# Nanobody designs against spore coat protein I of Clostridium botulinum

Target, spore coat protein I from Clostridium botulinum CFSAN001627 (possibly one domain of it): MDNNDIWVIDFDKCKYDYCALDISYCLRRLLRRDGTKWNVELTINFLNQYEKYNTLTIDDYKYILSYLAFPQKYWKISRDYYANISKCNKKAFMSLIEKAVVQHEDQLTFARKFTEYIEFKFGVKL

Starting nanobody (VHH, 125 residues): EVQLVESGGGLVEAGGSLRLSCVASGLTSRILEMAWFRQVPGQEREFVSHINWRTGNTYYADSVKGRFTISRDNAKNAMYLQMNELKPDDTAVYYCAALTLTPDDDGDPDLETFWGQGTQVTVSS

Co-folded model of the target and the binder:
């Protein structure tokens, strides 16, 4: 019952925040490309273009920030390692973790800068 | 680097109006957002309003919504704050602020905030 309640709440929130979810998904795919290095200017330019035609609220910006700051790649690597620990080449695994750490640092720098942008834009402290 | 100069402050009776101006100079092509903040001595700066420099989209603090109007003139690199129905609680030093995005030496985007010197607004009973 609790899981069903969680799913219903998450579905209703996703339905309410439909545009913020789609924006977040598109931006994450863009920012994960090696050539972008999680460049915060790409996100700001994208959102400025979107906002020429559609209004985004502070809650939309908070959602986008939270989604983009989530360390999904690090979580996936950790999950796959523990699911296959008896078959895993530990040296290959450490190489994958090192790559994920580097990408995570770019993601953290992005999140800090995007937070600064939102704080100025809406006059808040996050 | 961006330089900001405010003007238009003064003394006004409650219920009255004032119009603040802020003129930007320097690397104004890198401005993303401009905003008005205000500060009462001994308190932290309080957000008043912002305007997106590229789109013209605006946002207001709840305390001023409906009474204050932010606007811009990109040809003059100027931002304005029209303040109507002024209250004694609006008494403060008003600051113009600009948020810029410039590459650092490595080409990575760097956000920087520039502030004006402030202009006093005093609203009497």
């Amino acid at each position: 019952m609790d899981n069903n309640d969680i799913w219903v709440i998450d579905f209703d929130k996703c339905k309410y925040d439909y545009c913020a979810l789609d924006i977040s998904y598109c931006l994450r795919r863009l920012l994960r490309r090696d050539g972008t290095k999680w460049n915060v200017e790409l996100t700001i330019n994208f959102l400025n273009q979107y906002e020429k035609y559609n209004t985004l609220t502070i809650d939309d910006y908070k959602y986008i920030l939270s989604y983009l700051a989530f360390p999904q790649k690090y979580w996936k690597i950790s999950r796959d390692y523990y699911a296959n620990i008896s078959k895993c080449n530990k040296k290959a695994f450490m190489s994958l973790i090192e790559k994920a750490v580097v990408q995570h640092e770019d993601q953290l720098t992005f999140a800090r800068k995007f937070t600064e942008y939102i704080e100025f834009k809406f006059g808040v402290k996050l | 680097e961006v330089q900001l100069v405010e003007s238009g402050g003064g003394l006004v009776e409650a219920g009255g109006s004032l119009r603040l101006s802020c003129v930007a100079s320097g690397l104004t092509s890198r401005i993303l957002e401009m905003a008005w903040f205000r500060q009462v001595p001994g308190q932290e700066r309080e957000f008043v309003s912002h305007i997106n420099w590229r789109t013209g989209n605006t946002y207001y603090a709840d305390s001023v919504k409906g009474r204050f109007t932010i606007s811009r003139d990109n040809a003059k690199n100027a931002m304005y704050l029209q303040m109507n129905e002024l209250k004694p609680d609006d008494t403060a030093v008003y600051y113009c602020a600009a948020l810029t995005l410039t590459p650092d030496d490595d080409g990575d985007p760097d956000l920087e905030t520039f502030w004006g010197q402030g202009t006093q607004v005093t609203v009497s009973s």

The site on the target is mostly helical. One stretch, from Val40 to Glu51, presents Glu41, Ile44, Asn45 and Asn48. Another, from Arg112 to Phe122, mixes charged residues with the aromatic rings of Tyr117, Phe120 and Phe122. Lys37, Asn39 and Gly123 lie in adjoining loops. The starting nanobody meets this surface with all three binding loops (CDR1, CDR2 and CDR3) and with its framework residue Phe47.

All structures and binding outcomes here come from computation, and none from experiment. Residues are numbered sequentially along each chain, without an antibody numbering scheme. Each design is made from the best one so far, called the reference, and compared with it. The first reference is the starting nanobody.

Design 1. Asparagine 52 to threonine in CDR2, with aspartate 105 to serine in CDR3, is predicted to bind more tightly. The nanobody's Asn52 hydrogen-bonds to target Asn48, whereas the shorter Thr52 bonds to target Lys121. Nearby, nanobody Arg54 loses its hydrogen bond to target Asn45. Position 105 has no lasting contact with the target as either residue. The contacts do not explain the gain, and neither mutation can be credited alone. Both are carried forward in the new reference.

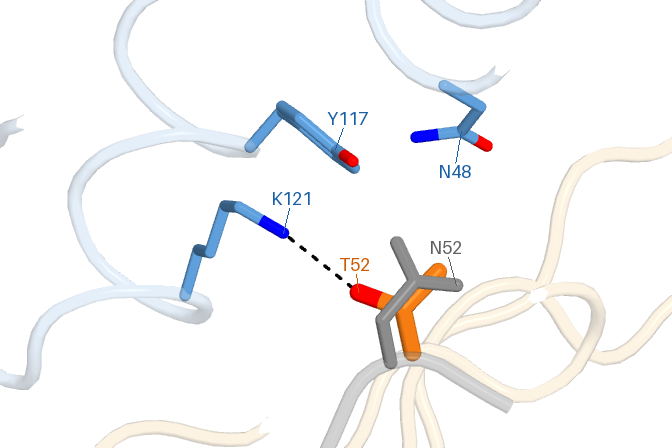
Asparagine 52 to threonine beside target Asn48, Tyr117 and Lys121, with the old side chain gray, the new one orange and the target's residues blue. The close-ups each come from a single predicted structure, whose polar contacts are dashed; the discussion ignores those that don't recur across predictions.

Design 2. With glutamate 33 to leucine in CDR1, predicted binding is much weaker. In the reference, Glu33 hydrogen-bonds to target Tyr117, lies against Tyr117 and Phe120, and forms a salt bridge with target Lys121. Leucine can offer nonpolar contact but neither polar bond. The model cannot place this design reliably on the target, so what the leucine does here is unknown. The reference stays.

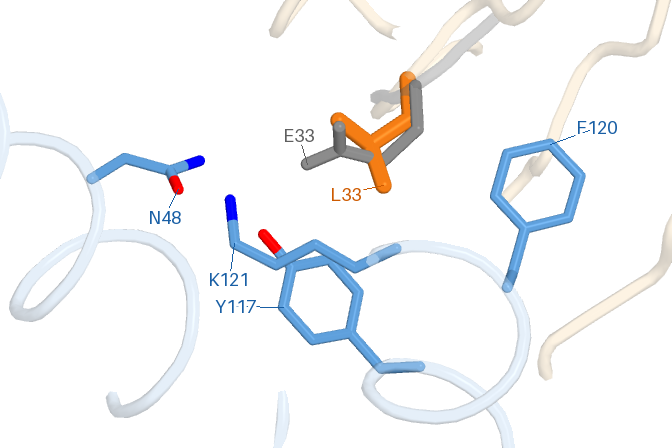
Glutamate 33 to leucine, with target Asn48, Tyr117, Phe120 and Lys121.

Design 3. Threonine 55 to serine and tyrosine 59 to proline, both in CDR2, underperform in silico by a wide margin. The nanobody's Thr55 only grazes target Asn48 and Lys52, while its Tyr59 rests against target Phe122. No dependable binding position emerges for the mutant. Proline removes an aromatic contact and constrains the backbone, which makes it the likelier cause, though the two mutations are not separated. Neither is kept.

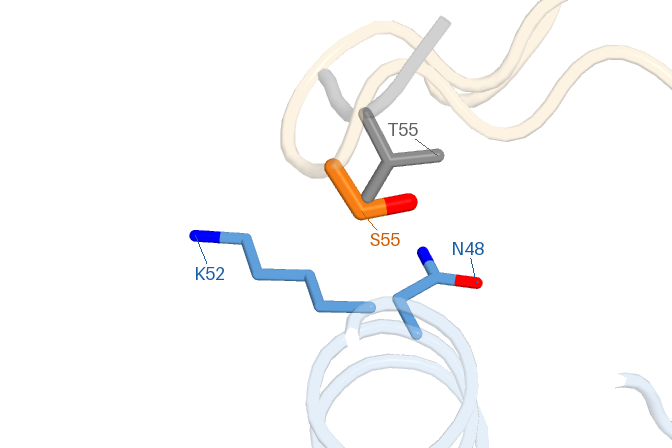
Threonine 55 to serine, with target Asn48 and Lys52.

Design 4. Glutamate 33 to proline in CDR1, with leucine 101 to arginine in CDR3, is predicted to bind far more weakly. The mutations remove the glutamate's bonds to target Tyr117 and Lys121 and the leucine's contact with target Glu41. Arginine could in principle pair with Glu41, but the modelled complex is too uncertain to show this. Proline may also distort CDR1. The reference is unchanged.

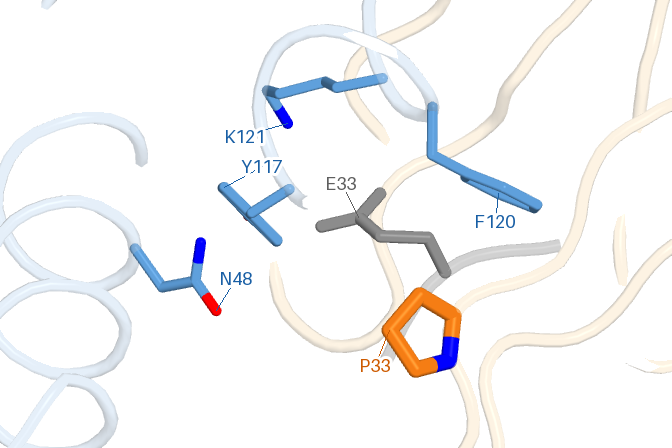
Glutamate 33 to proline, laid onto the earlier design's pose, with target Asn48, Tyr117, Phe120 and Lys121.

Design 5. The combination of tyrosine 59 to glycine and leucine 101 to arginine is far inferior by the score. Glycine has no side chain to replace the tyrosine against target Phe122, and arginine puts a long, charged group where leucine meets target Glu41. Again the nanobody's placement is unresolved. Arg101 appears only alongside another potentially disruptive mutation, so its own effect is unknown. Both mutations are dropped.

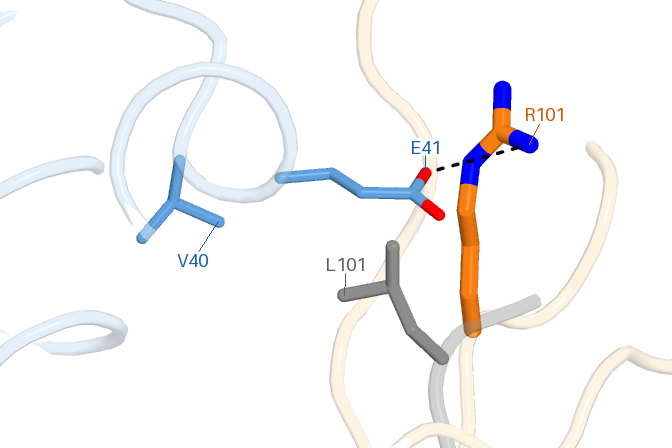
Leucine 101 to arginine, with target Val40 and Glu41.

Design 6. Leucine 32 to tyrosine and glutamate 33 to tryptophan, adjacent in CDR1, give much weaker predicted binding. In the reference, Leu32 contacts target Ile44 and Tyr117, bridging the two helical stretches, and Glu33 meets Tyr117 from the next position. The mutant has no trustworthy modelled fit. Two larger rings may overcrowd a place that already holds the target's aromatic side chains. The reference stands.

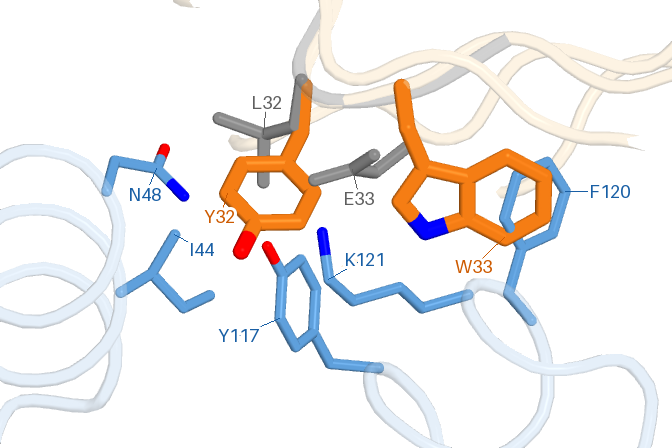
Glutamate 33 to tryptophan and leucine 32 to tyrosine, laid onto the earlier design's pose, with target Ile44, Asn48, Tyr117, Phe120 and Lys121.

Design 7. Threonine 52 to asparagine, with threonine 102 to valine in CDR3, outperforms the reference in silico. The restored Asn52 gives up the threonine's bond to target Lys121 and bonds to target Asn48 again, and nanobody Arg54 regains its bond to target Asn45. In CDR3, Asp104 gains a salt bridge with target Lys113, and Pro109 shifts its contact from target Val40 to Glu41. Position 102 has no persistent target contact before or after, so any effect of valine is probably indirect, perhaps through loop shape. Since position 52 has now changed in both directions in improved designs, neither residue there is shown to be preferable. This becomes the reference, differing from the start only by Val102 and Ser105.

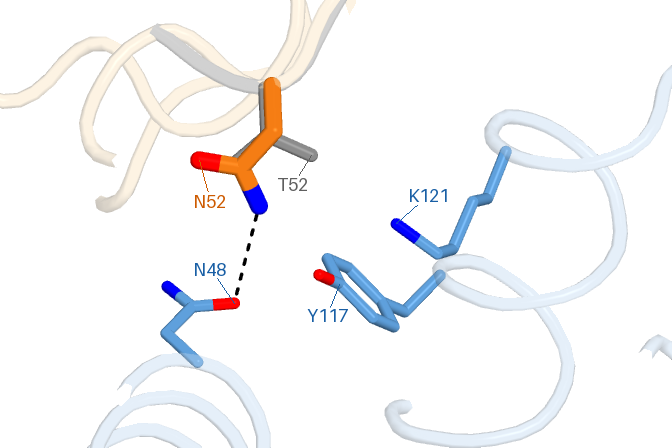
Threonine 52 to asparagine, with target Asn48, Tyr117 and Lys121.

Design 8. Tyrosine 59 to lysine, with proline 109 to glutamine in CDR3, is predicted to bind much more weakly. Lys59 still lies against target Phe122, though without a ring. Gln109 keeps the backbone hydrogen bond to target Lys113 but loses the proline's contacts with target Asn39 and Glu41. Elsewhere, nanobody His50 loses its bond to the backbone of target Lys121, while Arg54 gains a salt bridge with target Glu41. The new charge pair apparently does not make up for the losses, and neither mutation is retained.

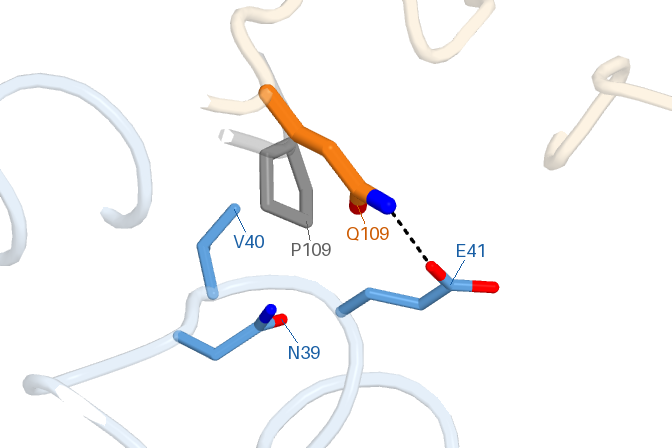
Proline 109 to glutamine, with target Asn39, Val40 and Glu41.

Design 9. Leucine 111 to glutamine in CDR3 is far inferior by the score. The leucine sits against target Lys113, Glu116 and Tyr117, where the carbon portions of the charged side chains and the aromatic ring can form a nonpolar surface. With glutamine, the model finds no convincing arrangement of the complex. As this is a single mutation, it suggests that a polar amide suits this surface poorly. The reference keeps Leu111.

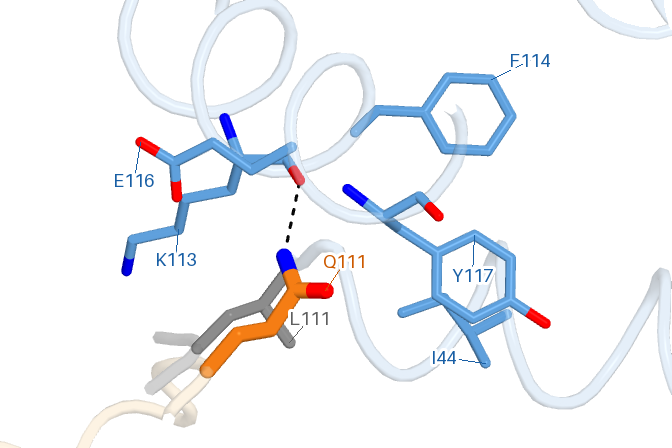
Leucine 111 to glutamine, with target Ile44, Lys113, Phe114, Glu116 and Tyr117.

Design 10. For alanine 35 to glycine in CDR1, with leucine 101 to phenylalanine, predicted binding is weaker. Losing the alanine's methyl group leaves position 35 only faintly in contact with target Phe120. Phe101 keeps the contact with target Glu41 and also reaches Ile44. Nanobody Phe37 newly meets target Phe120, and Leu111 meets target Ile44. These added contacts bring no net benefit. A gap beside Phe120 or a more flexible backbone may be responsible, but the larger ring at 101 cannot be excluded. The design is set aside.

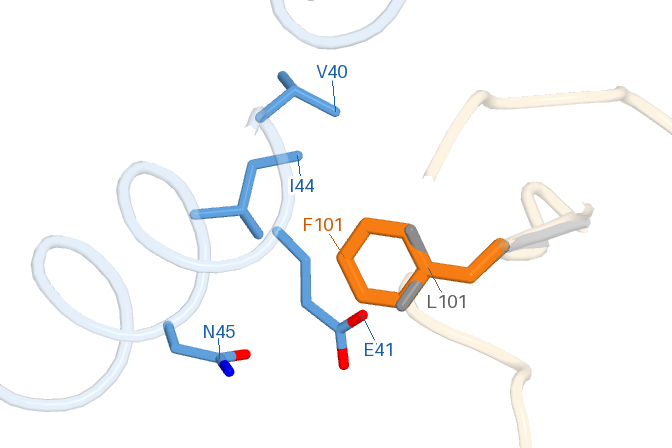
Leucine 101 to phenylalanine, with target Val40, Glu41, Ile44 and Asn45.

Design 11. Glutamate 33 to arginine, with leucine 99 to phenylalanine in CDR3, strongly underperforms in silico. Both original side chains lie against target Tyr117 and Phe120, and both replacements are larger. Arginine would also bring a positive charge close to target Lys121. Crowding and repulsion are plausible causes, but the predicted structure is too doubtful to confirm either. The reference does not change.

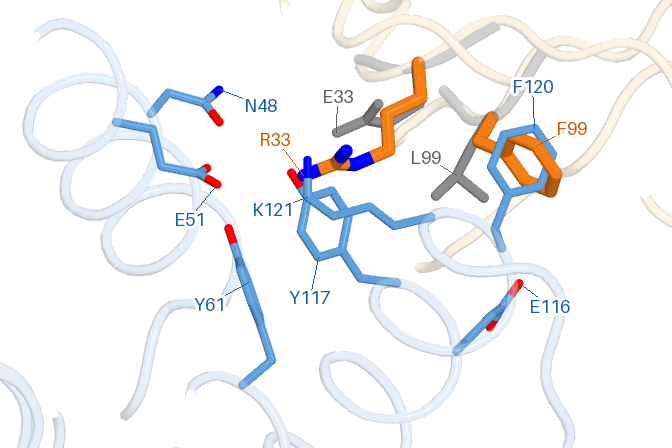
Glutamate 33 to arginine and leucine 99 to phenylalanine, laid onto the earlier design's pose, with target residues including Glu116, Tyr117, Phe120 and Lys121.

Design 12. Alanine 35 to leucine, with histidine 50 to aspartate in CDR2, is predicted to bind far more weakly. The small Ala35 touches target Phe120, and leucine may not fit in the same space. His50 lies along target Lys121 and hydrogen-bonds to its backbone. Aspartate might seem a good partner for a lysine, but it is shorter and, when charged, cannot donate a hydrogen bond as histidine can. No reliable complex is obtained, and both mutations are discarded.

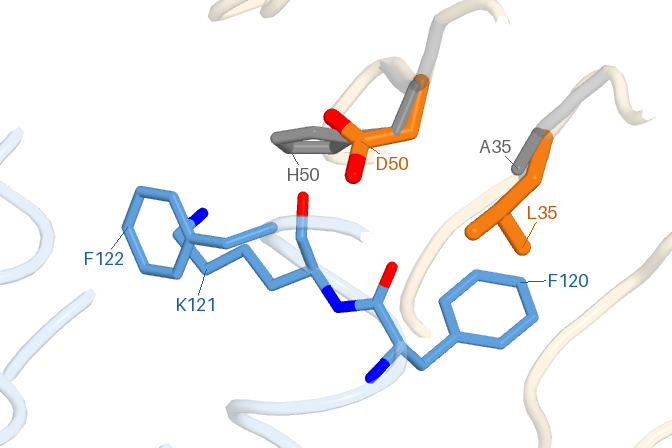
Histidine 50 to aspartate and alanine 35 to leucine, laid onto the earlier design's pose, with target Phe120, Lys121 and Phe122.

Design 13. With leucine 99 to aspartate and aspartate 104 to alanine, both in CDR3, predicted binding is much weaker. Asp99 still touches target Phe120 but loses the leucine's contact with Tyr117, and it puts a charge against an aromatic surface. Ala104 loses the salt bridge to target Lys113 and makes no lasting contact in its place. Either change could contribute to the drop, and the reference keeps both original residues.

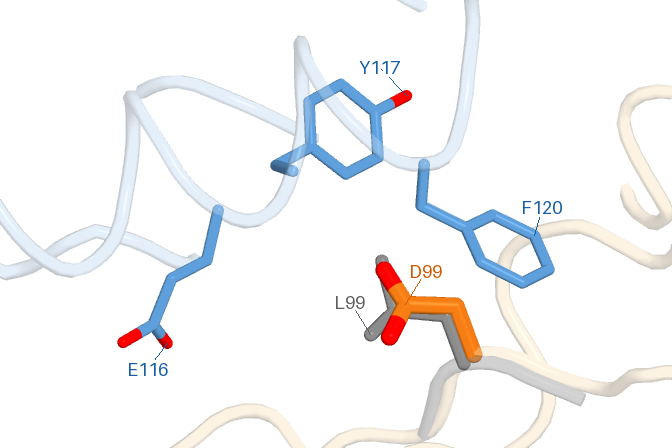
Leucine 99 to aspartate, with target Glu116, Tyr117 and Phe120.

Design 14. Tyrosine 59 to lysine, this time with aspartate 110 to tyrosine in CDR3, is far inferior by the score. In the reference, Asp110 forms a salt bridge with target Arg112 and contacts Lys113, although it also sits near the like charge of target Glu116. Tyrosine would remove the repulsion and the salt bridge together, while Lys59 again takes the ring away from target Phe122. The mutant's binding position is uncertain, so the costs cannot be apportioned. The reference is retained.

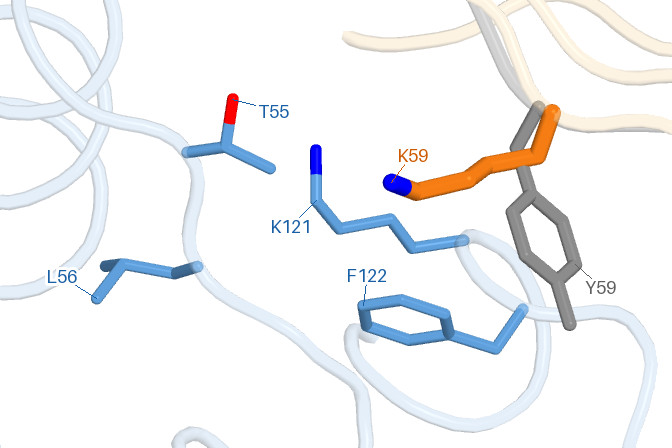
Tyrosine 59 to lysine, with target Thr55, Leu56, Lys121 and Phe122.

Design 15. Proline 109 to isoleucine, on its own, is predicted to bind more weakly. The backbone hydrogen bond to target Lys113 survives, but the contacts with target Asn39 and Glu41 disappear, as does the salt bridge from nanobody Asp104 to Lys113. Another nonpolar side chain is therefore not enough. Proline's compact ring probably both fits this spot and helps hold CDR3 in shape. It stays in the reference.

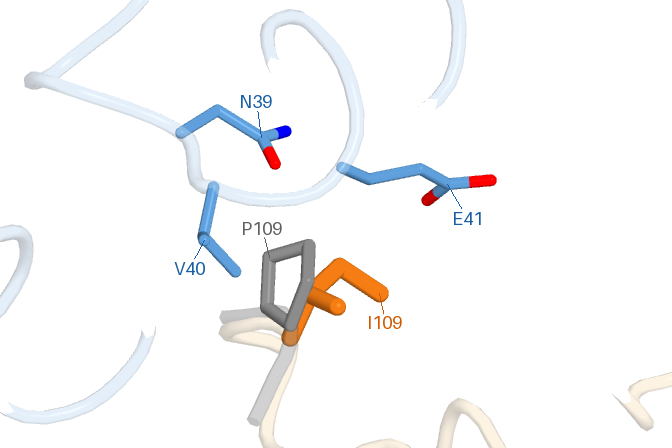
Proline 109 to isoleucine, with target Asn39, Val40 and Glu41.

Design 16. Leucine 101 to tyrosine with proline 109 to threonine underperforms in silico. Tyr101 keeps the contact with target Glu41 and adds a hydrogen bond to Asn45. Thr109 touches and hydrogen-bonds to target Glu41 and keeps the backbone bond to Lys113, but no longer meets Asn39. Nanobody Leu111 gains contact with target Ile44, while nanobody Thr55 loses contact with target Asn48. The contacts alone do not clearly explain the decline. New hydrogen bonds may gain little where they replace bonds to water, and the proline's rigidity is lost. Neither mutation is carried forward.

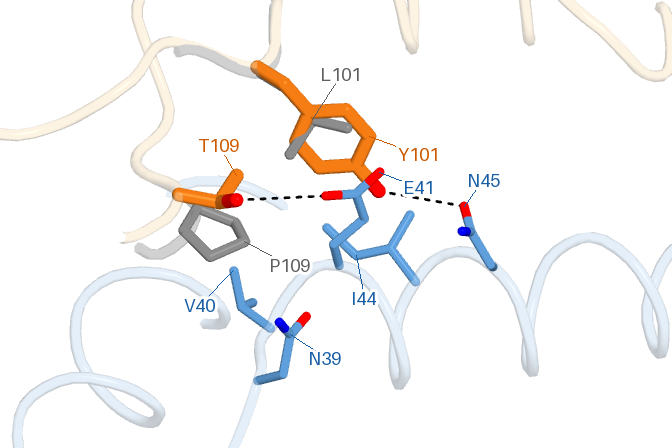
Proline 109 to threonine and leucine 101 to tyrosine, with target Asn39, Val40, Glu41, Ile44 and Asn45.

Design 17. Leucine 111 to valine and threonine 113 to aspartate, both in CDR3, leave predicted binding about the same. The shorter Val111 only brushes target Ile44, Lys113, Glu116 and Tyr117, and nanobody Asp113 keeps the threonine's contact with target Phe120. Set beside design 9, this suggests that nonpolar character matters more at 111 than exact size, although the two mutations could be offsetting each other. The reference remains as it is.

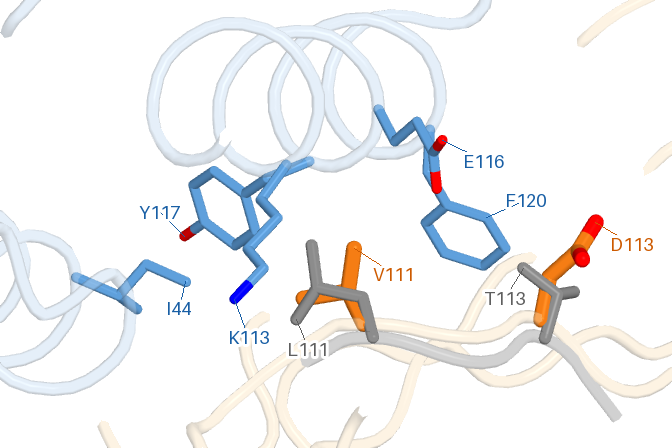
Leucine 111 to valine and threonine 113 to aspartate, with target Ile44, Lys113, Glu116, Tyr117 and Phe120.

Design 18. Glutamate 33 to leucine, made on the current reference, is predicted to bind more tightly. The hydrogen bond to target Tyr117 and the salt bridge to Lys121 are lost, but Leu33 nestles against Tyr117, Phe120 and Lys121. The nanobody's framework residue Phe37 also gains contact with target Phe120. Leucine plausibly suits the two rings and the lysine's carbon chain without the cost of burying a charge. Yet the same mutation is strongly unfavorable in design 2, which has threonine at both 52 and 102 in place of Asn52 and Val102. The benefit thus appears to depend on the surrounding sequence, for reasons the contacts do not settle. This design becomes the reference.

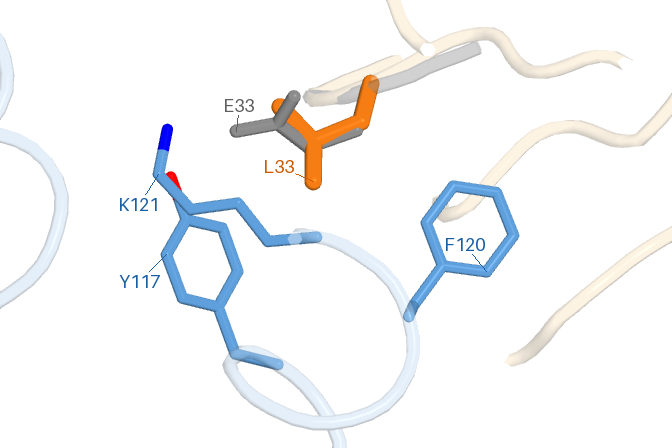
Glutamate 33 to leucine, with target Tyr117, Phe120 and Lys121.

Design 18 is the best overall. Its predicted binding is much stronger than that of the starting nanobody, and its interface is modelled with confidence. It carries glutamate 33 to leucine, threonine 102 to valine and aspartate 105 to serine, with position 52 back at asparagine.

Final nanobody: EVQLVESGGGLVEAGGSLRLSCVASGLTSRILLMAWFRQVPGQEREFVSHINWRTGNTYYADSVKGRFTISRDNAKNAMYLQMNELKPDDTAVYYCAALTLVPDSDGDPDLETFWGQGTQVTVSS

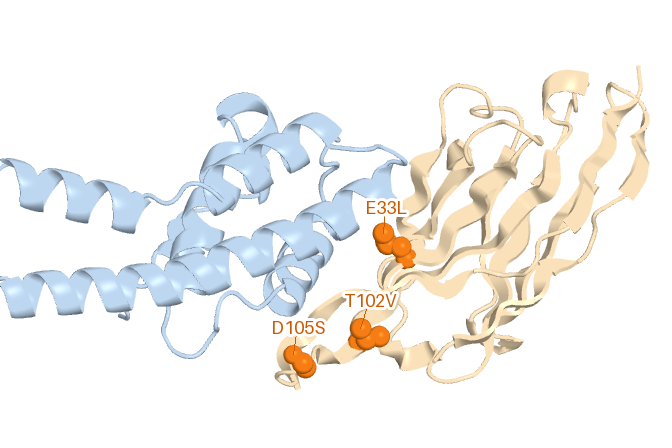
The final complex, with the target pale blue, the nanobody pale orange and the side chains that differ from the start shown as orange spheres.

The predictions favor a binder that covers target Tyr117 and Phe120 with closely fitting, mostly nonpolar side chains. Leu32, Leu33, Leu99 and Leu111 of the nanobody meet Tyr117, while Leu33, Ala35, Phe37, Ala97, Leu99 and Thr113 surround Phe120. Leucine at 33 is favored only in the background with Asn52 and Val102. Beside this core, target Phe122 is met by the rings of Phe47 and Tyr59, and the backbone of target Lys121 by His50. Every design that replaces Tyr59 is predicted to bind far more weakly, though each also has a second mutation.

Around the edge, the favored design matches polar groups to the target. Its Asp104, Asp108 and Asp110 pair with target Lys113, Lys37 and Arg112 respectively, its Arg30 pairs with target Glu41, and its Asn52 hydrogen-bonds to target Asn48. Proline is preferred at 109, against target Asn39 and Glu41, and no design replacing the neighboring Leu101 improves on it.

The clearest things to avoid, from single mutations, are glutamine at 111 and isoleucine in place of Pro109. The paired mutations also argue against more bulk at 32, 33, 35 or 99, a charge at 99, and proline or a positive charge at 33. In these predictions, extra contacts or hydrogen bonds do not by themselves make a better design, and a mutation rejected in one background can be favored in another.